# Mutational analysis of a minibinder against ribosomal protein uS8

The target is bacterial small ribosomal subunit protein uS8.

Target sequence: MDKISNLIISIKNASNARKEYASVPFSKFKLEIAELLQKENYIKSVSKKGKKVKKTLELEISYNEDKSPKITDVKRVSKLSKRIYFGVKDIRTVKGGKGLLVLSTPKGILTDRQARKEGVGGEALFKIW

Starting binder sequence: MTKKDLREMIRILEEIMQILRKMIDVLENPDEDGDNDDAIDMLQRQLRAYMFLFDEVLDRAAQ

Predicted starting complex, target first:
């Protein structure tokens, strides 16, 4: 399972199970994505745990006031078998603006809104809503 | 194709070259306290992003 799928599936499963935390093996790529999801209020906090070669990324899951998940679903877009890239003009809103697309761009890991603001396209990693 | 397009393509190639140099440095000077495969993975993703941008500029300039 690749790093993107490992991260997003773990978050989705923990959220559906109403867990407080999800934990995945650490990588800088996952950290960058997790920090973006925290900024967009899909997760509450991000922490790096453990030592050198056994580092983990601990994610505090965010819930609505009624205890329902803030995350409805997560869909992978670009896969190793077929990478999907969008130029800035081809980026579309997710769920009428209620969700977001996460992209890997020359300017870092960005949302669809950030990518349009920065005038860059990139690899469309996943959608979340 | 304009001089502006050529200058932008040169700028992107310079970024690509810097990324390749960083990858060489990681391979030659591995960090014993860090995850060197993780560092290479991050650089490879950045490289692919710049390669896509280069192709977009080239395609636009060729029209």
């Amino acid at each position: 399972m690749d790093k993107i799928s490992n991260l997003i599936i773990s978050i989705k499963n923990a959220s559906n199970a109403r867990k407080e935390y999800a934990s995945v093996p650490f990588s800088k790529f996952k950290l960058e994505i997790a920090e973006l999801l925290q900024k967009e209020n899909y997760i509450k906090s991000v922490s790096k745990k453990g030592k050198k070669v056994k580092k983990t990324l601990e994610l505090e899951i965010s819930y609505n006031e009624d205890k329902s998940p803030k995350i409805t679903d997560v869909k992978r877009v670009s896969k190793l078998s077929k990478r999907i890239y969008f130029g800035v003009k081809d980026i579309r809103t997710v769920k009428g603006g209620k969700g977001l697309l996460v992209l890997s761009t020359p300017k870092g890991i960005l949302t669809d809104r950030q990518a349009r603001k920065e005038g860059v396209g990139g690899e469309a990693l996943f959608k979340i809503w | 194709m304009t001089k502006k397009d050529l200058r932008e393509m040169i700028r992107i190639l310079e970024e690509i070259m810097q990324i390749l140099r960083k990858m060489i440095d990681v391979l030659e000077n591995p960090d014993e306290d860090g995850d060197n495969d993780d560092a290479i993975d991050m650089l490879q993703r950045q490289l692919r992003a710049y390669m896509f941008l280069f192709d977009e500029v080239l395609d636009r300039a060729a029209q």

All structures and binding effects described here are computed, not measured, and would have to be confirmed by experiment.

## 1. Mutant N36V

N36V leaves predicted binding about the same as in the starting design, which serves as the first template. Position 36 lies in the binder's second helix, and neither asparagine nor valine makes a lasting contact with the target from there. The mutation is not kept.

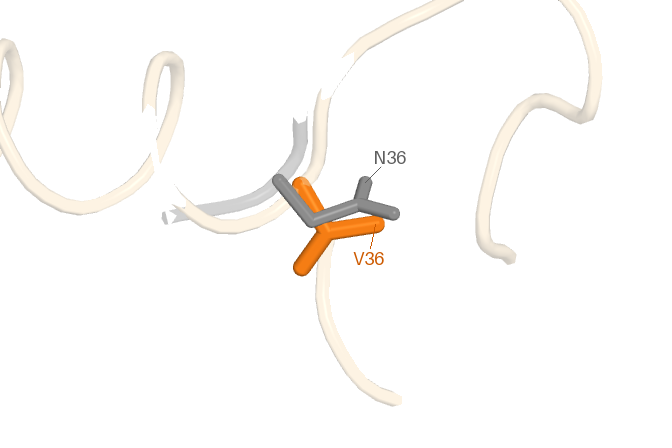
Close-up of N36V, with the old side chain gray and the new one orange; target residues, blue in these views, are too distant to appear. In every panel, a dashed line is a polar contact in that particular model; the text follows the consensus of the predictions, so the two can differ.

## 2. Mutant D38Y/R48Y

With D38Y and R48Y, both in helix 2, the design is predicted to bind far worse. In the template, binder Asp38 forms a salt bridge with target Lys3 and a hydrogen bond to the Lys28 backbone, while binder Arg48 rests against the like-charged target Arg83. The mutant cannot be placed reliably on the target, so the loss cannot be divided between the mutations. Both are dropped.

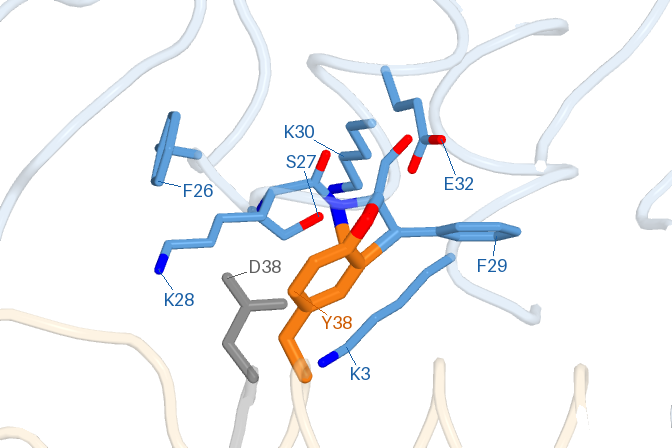
D38Y, shown with target Lys3, Ser27, Lys28 and Phe29.

## 3. Mutant D41L

The modelled interaction gets weaker with D41L. Asp41, in binder helix 2, forms a salt bridge with target Lys3, whereas leucine only grazes that lysine. The likely cost is a charge pair given up with little packing in return, and the template keeps Asp41.

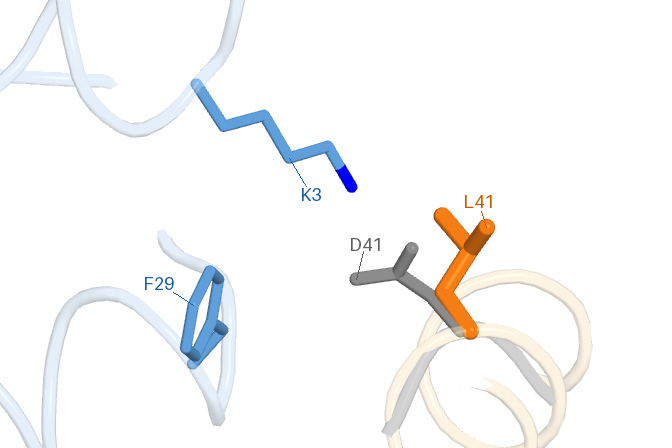
D41L beside target Lys3 and Phe29.

## 4. Mutant R45Y

R45Y is a better predicted binder. Arg45, in binder helix 2, lies against target Phe29 but brings its positive charge close to target Arg83. Tyrosine retains the Phe29 contact and also reaches target Ile4, Ser104, Glu123 and Leu125. The neutral ring probably both relieves repulsion and covers a partly hydrophobic patch. This mutant becomes the template.

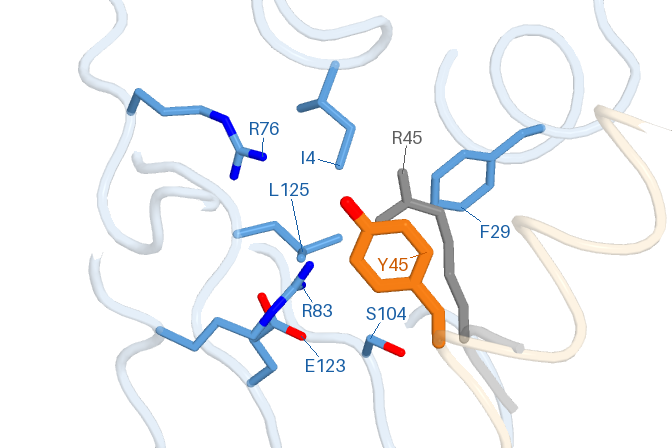
R45Y among target Ile4, Phe29, Arg83, Ser104, Glu123 and Leu125.

## 5. Mutant D38A

D38A makes the modelled interaction much weaker. In the current template, binder Asp38 hydrogen-bonds to target Ser27 and to the backbone of Lys28 and Phe29. Alanine retains only a marginal contact with Ser27. A carboxylate is well suited to accepting hydrogen bonds from a hydroxyl and backbone amides, so its removal plausibly costs the helix an anchor. Asp38 stays.

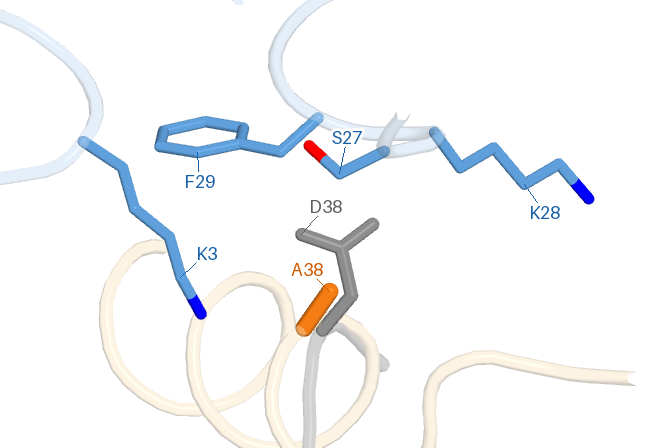
D38A with target Lys3, Ser27, Lys28 and Phe29.

## 6. Mutant Y45R/A49F

Combining the reversion Y45R with A49F gives a far poorer predicted binder. Binder Arg45 gains a salt bridge with target Glu123, but loses most of the tyrosine's packing and again sits near target Arg83. One helical turn along, binder Ala49 fits against target Thr105 and Pro106, whereas phenylalanine meets Tyr85, Pro106, Gly121 and Gly122.

Other contacts shift too: binder Met42 leaves target Lys28, and binder Gln46 reaches target Pro106, suggesting that the helix resettles. The reversion undoes an earlier gain, so the share due to A49F is uncertain. Neither mutation is kept.

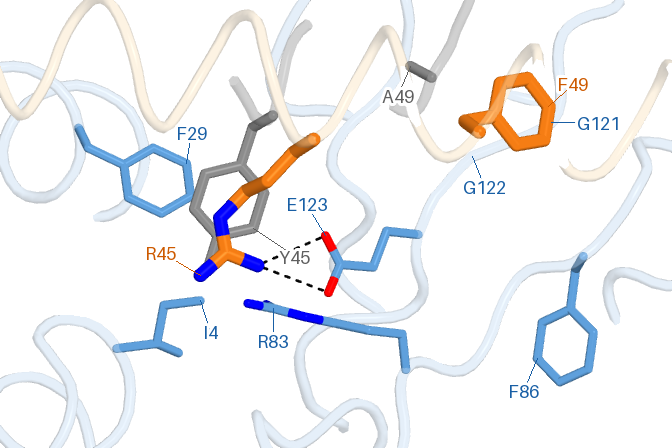
Y45R and A49F with target Ile4, Phe29, Arg83, Gly121, Gly122 and Glu123.

## 7. Mutant D41E/A49Q

The mutant carrying D41E and A49Q is predicted to bind much worse. Glutamate preserves the charge that pairs binder Asp41 with target Lys3, on a longer side chain, while glutamine adds polar bulk where binder Ala49 meets target Thr105 and Pro106. No dependable binding arrangement emerges, so new contacts cannot show which change matters. The template is unchanged.

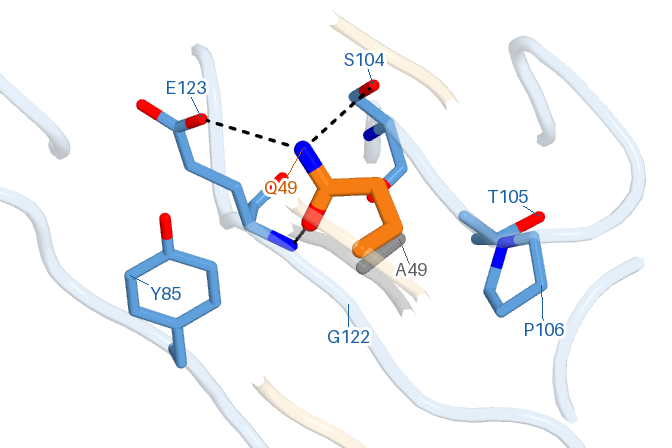
A49Q with target Tyr85, Ser104, Thr105, Pro106, Gly122 and Glu123.

## 8. Mutant D38Y

On its own, D38Y is a much poorer predicted binder. Its position on the target is uncertain, but a bulky phenol is unlikely to reproduce the hydrogen bonds from binder Asp38 to target Ser27, Lys28 and Phe29. This mutation could therefore account for the loss in mutant 2, leaving the effect of R48Y unknown. It is discarded.

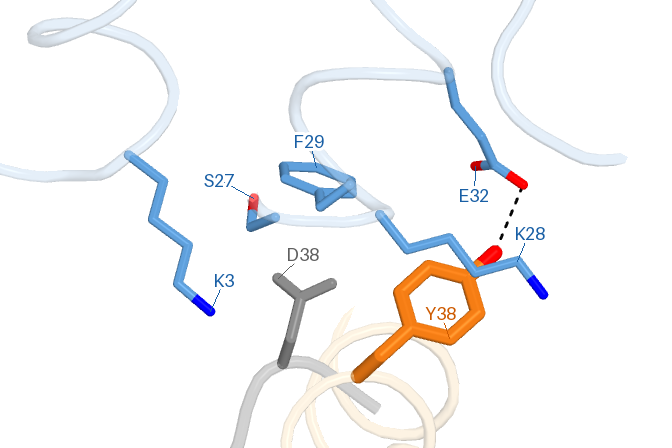
D38Y with target Lys3, Ser27, Lys28, Phe29 and Glu32.

## 9. Mutant A49Q

The modelled interaction becomes far weaker with A49Q alone. Binder Ala49 tucks its methyl group against target Thr105 and Pro106, and with glutamine there the complex is no longer predicted with confidence. The site probably lacks room for a longer, polar side chain, which would explain mutant 7 without implicating D41E. Ala49 is retained.

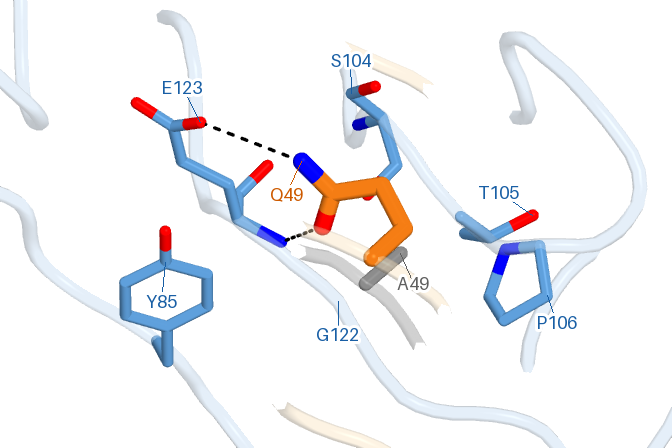
A49Q alongside target Thr105, Pro106 and their neighbours.

## 10. Mutant E56R

The charge reversal E56R is predicted to bind worse. Glu56, toward the end of binder helix 2, only brushes target Gly87. Arginine makes similarly faint contact with target Gly87 and Asp90, and binder Asp33 gains a salt bridge with target Lys55. These contacts do not explain the decline. The template keeps Glu56.

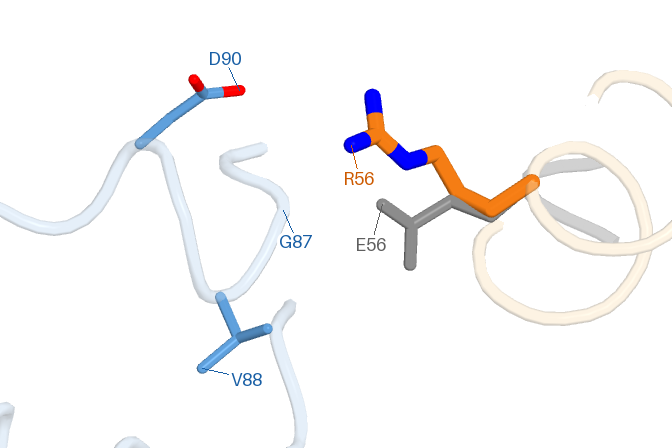
E56R near target Gly87, Val88 and Asp90.

## 11. Mutant Y50W

With Y50W, the modelled interaction gets stronger. Tyrosine and tryptophan at this position in binder helix 2 both rest on target Pro106, so no new partner accounts for the gain. Aromatic faces pack well against proline rings, and the larger indole may cover this one more fully. Trp50 joins Tyr45 in the template.

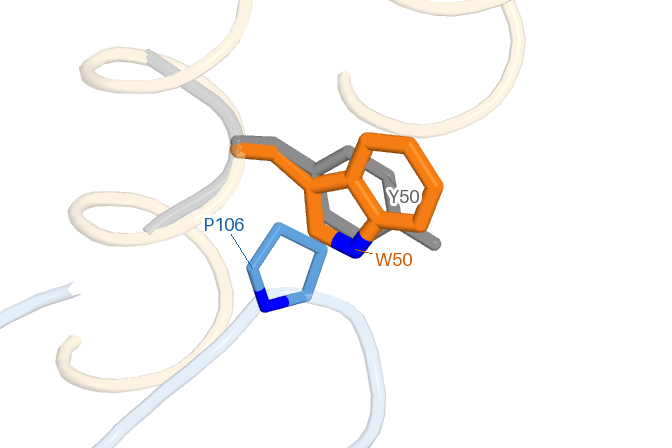
Y50W beside target Pro106.

## 12. Mutant G34E

G34E is predicted to bind about as well as the template. Gly34, in a binder loop, has no persistent target contact, while glutamate forms a salt bridge with target Lys28. A charge pair made from a flexible loop may do little more than repay the cost of ordering and desolvating it. The mutation is not adopted.

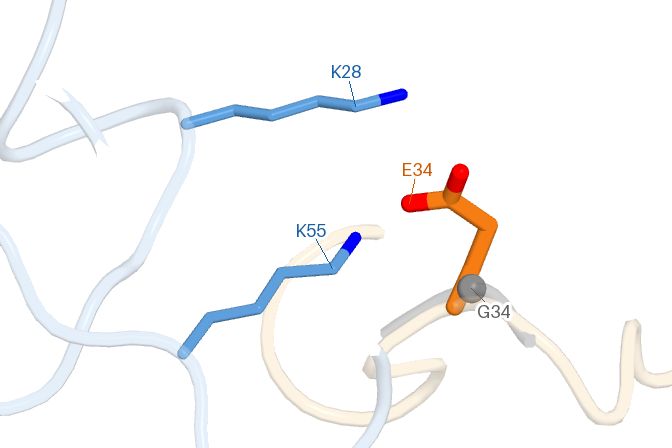
G34E with target Lys28 and Lys55.

## 13. Mutant D37N

Predicted binding is essentially unchanged by D37N. Aspartate and asparagine at this site in binder helix 2 both just skim target Lys3, so the charge seems to matter little, despite its place next to Asp38. The template stays as it is.

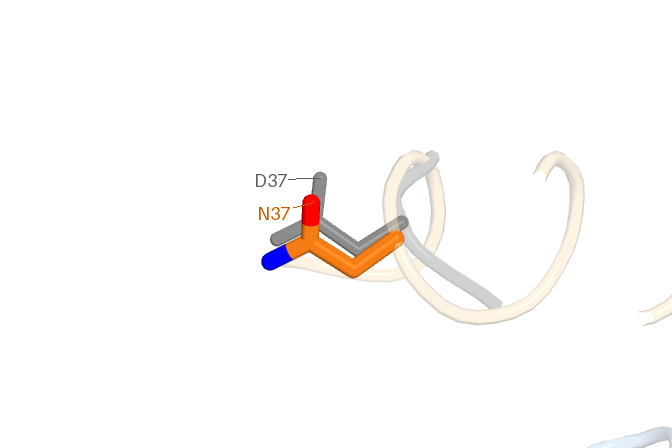
D37N, with no target residue near enough to be drawn.

## 14. Mutant D55S

D55S makes no appreciable difference to the modelled interaction. Neither Asp55 nor its serine replacement in binder helix 2 engages the target consistently, as expected of a position outside the interface. The mutation is not carried forward.

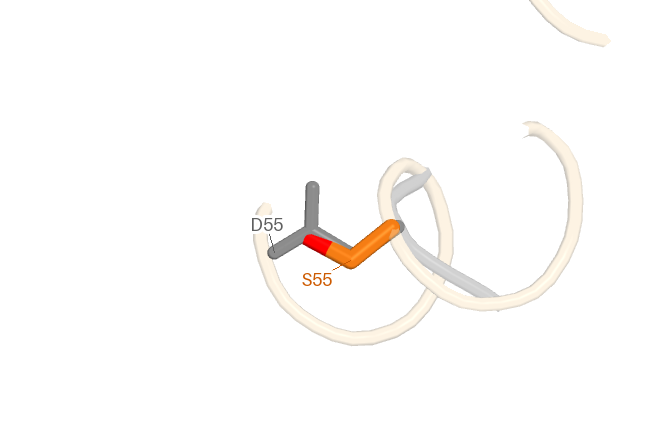
D55S, with no target residue within drawing range.

## 15. Mutant W50Y/L53A

Together, W50Y and L53A yield a poorer predicted binder. Both positions in binder helix 2 face target Pro106. The restored Tyr50 lies against the proline and hydrogen-bonds to its backbone, while shortening Leu53 to alanine nearly removes that residue's contact. Reduced coverage of the proline is a plausible cause, although reversing Y50W could be enough without any effect of L53A. Trp50 and Leu53 remain.

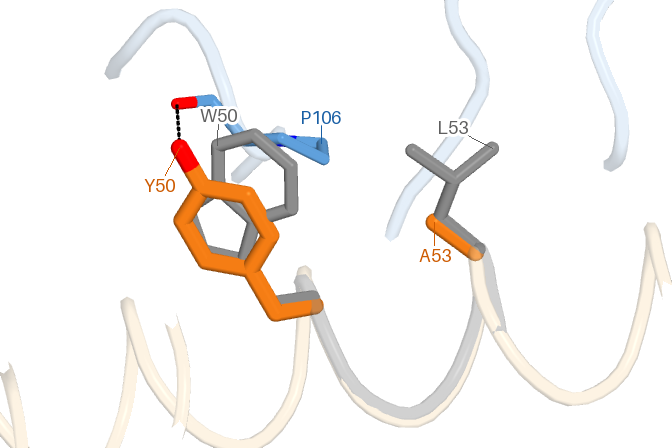
W50Y and L53A with target Pro106.

## 16. Mutant D37W/A49Y

The D37W and A49Y pair is predicted to bind far worse. In the template, binder Asp37 hardly reaches target Lys3, whereas binder Ala49 sits directly on target Thr105 and Pro106. The mutant has no reliable placement. Crowding at position 49 would agree with the glutamine and phenylalanine mutants, but a contribution from Trp37 cannot be excluded. Both mutations are dropped.

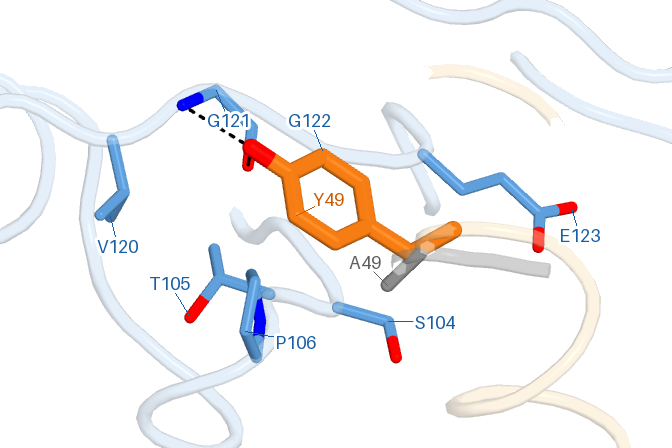
A49Y with target Ser104 to Pro106 and Val120 to Glu123.

## 17. Mutant G34E/D41L

Pairing G34E with D41L produces a better predicted binder. Binder Glu34 again forms the salt bridge with target Lys28 that glycine cannot make. Binder Leu41 packs against target Lys3 and Phe29, and Asp35 in the binder loop picks up a salt bridge with that same Lys3.

Separately, G34E is neutral and D41L is unfavorable, but mutant 3 comes from an earlier template in which Asp41 pairs with target Lys3. In the present template Asp41 scarcely contacts it, so leucine may add hydrophobic packing at little cost while Asp35 satisfies the charge. Whether the gain needs both mutations is unresolved, and both enter the template.

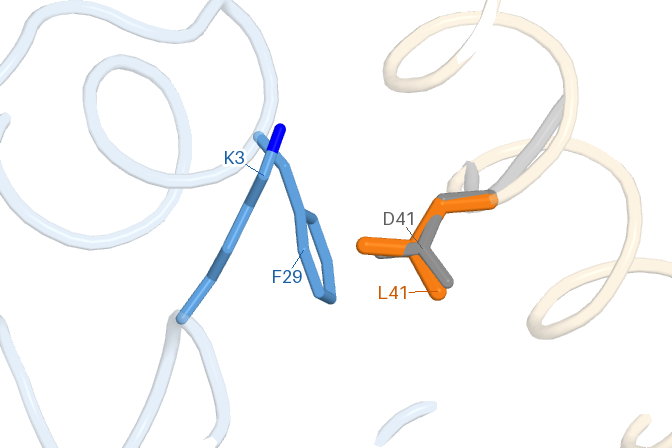
D41L with target Lys3 and Phe29.

## 18. Mutant D38Y

On the updated template, D38Y makes the modelled interaction far weaker. Tyrosine lies against target Lys3, Ser27, Phe29 and Lys30, but gives up the aspartate's salt bridge with Lys3 and its hydrogen bonds to Ser27 and the Lys28 and Phe29 backbone. Binder Asp35 also loses its salt bridge. Packing apparently cannot replace this polar network, and the mutation is rejected.

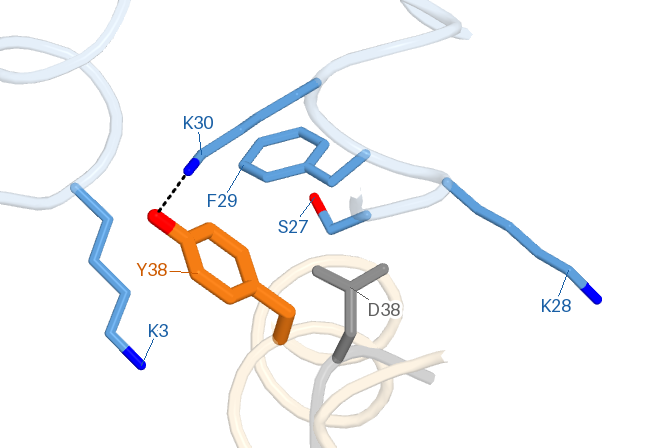
D38Y with target Lys3, Ser27, Lys28, Phe29 and Lys30.

## Final design and target preferences

The best design overall is mutant 17, which carries G34E, D41L, R45Y and Y50W. It is predicted to bind far better than the starting design, and its interface is modelled with confidence.

Final binder sequence: MTKKDLREMIRILEEIMQILRKMIDVLENPDEDEDNDDAILMLQYQLRAWMFLFDEVLDRAAQ

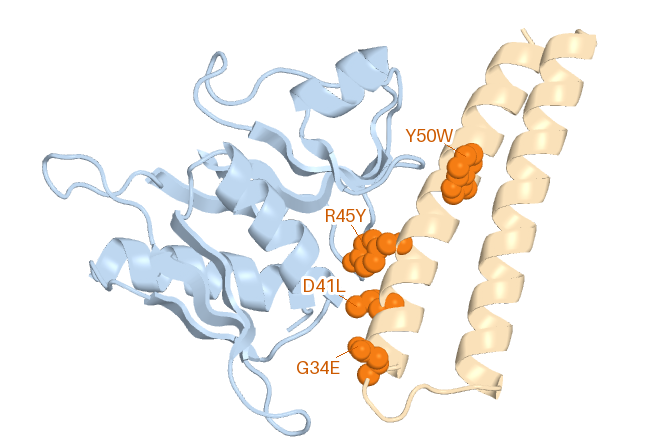
The final complex, with the target pale blue, the binder pale orange and the side chains that differ from the start as orange spheres.

The predictions favor a helix that combines a polar anchor with aromatic packing. Binder Asp38 supplies the anchor at target Lys3 and Ser27 to Phe29. Tyrosine is preferred to arginine at binder position 45, over target Ile4, Phe29 and Leu125. Around target Pro106, the favored binder residues are a small Ala49 and a large aromatic Trp50, with Leu53 alongside. Binder Met42 contacts target Lys28 and Phe29, and binder Phe52 covers target Tyr85 to Gly87, Gly121 and Gly122, though neither position is tested by mutation.

Hydrophobic Leu41 is favored in the final setting, where the binder's acidic loop residues Asp33, Glu34 and Asp35 pair with target lysines. The single mutations at binder positions 36, 37 and 55 make little difference. The predictions argue against replacing Asp38 with alanine or tyrosine, enlarging Ala49, placing arginine at 45 or 56, and giving up a salt bridge to target Lys3 without compensation.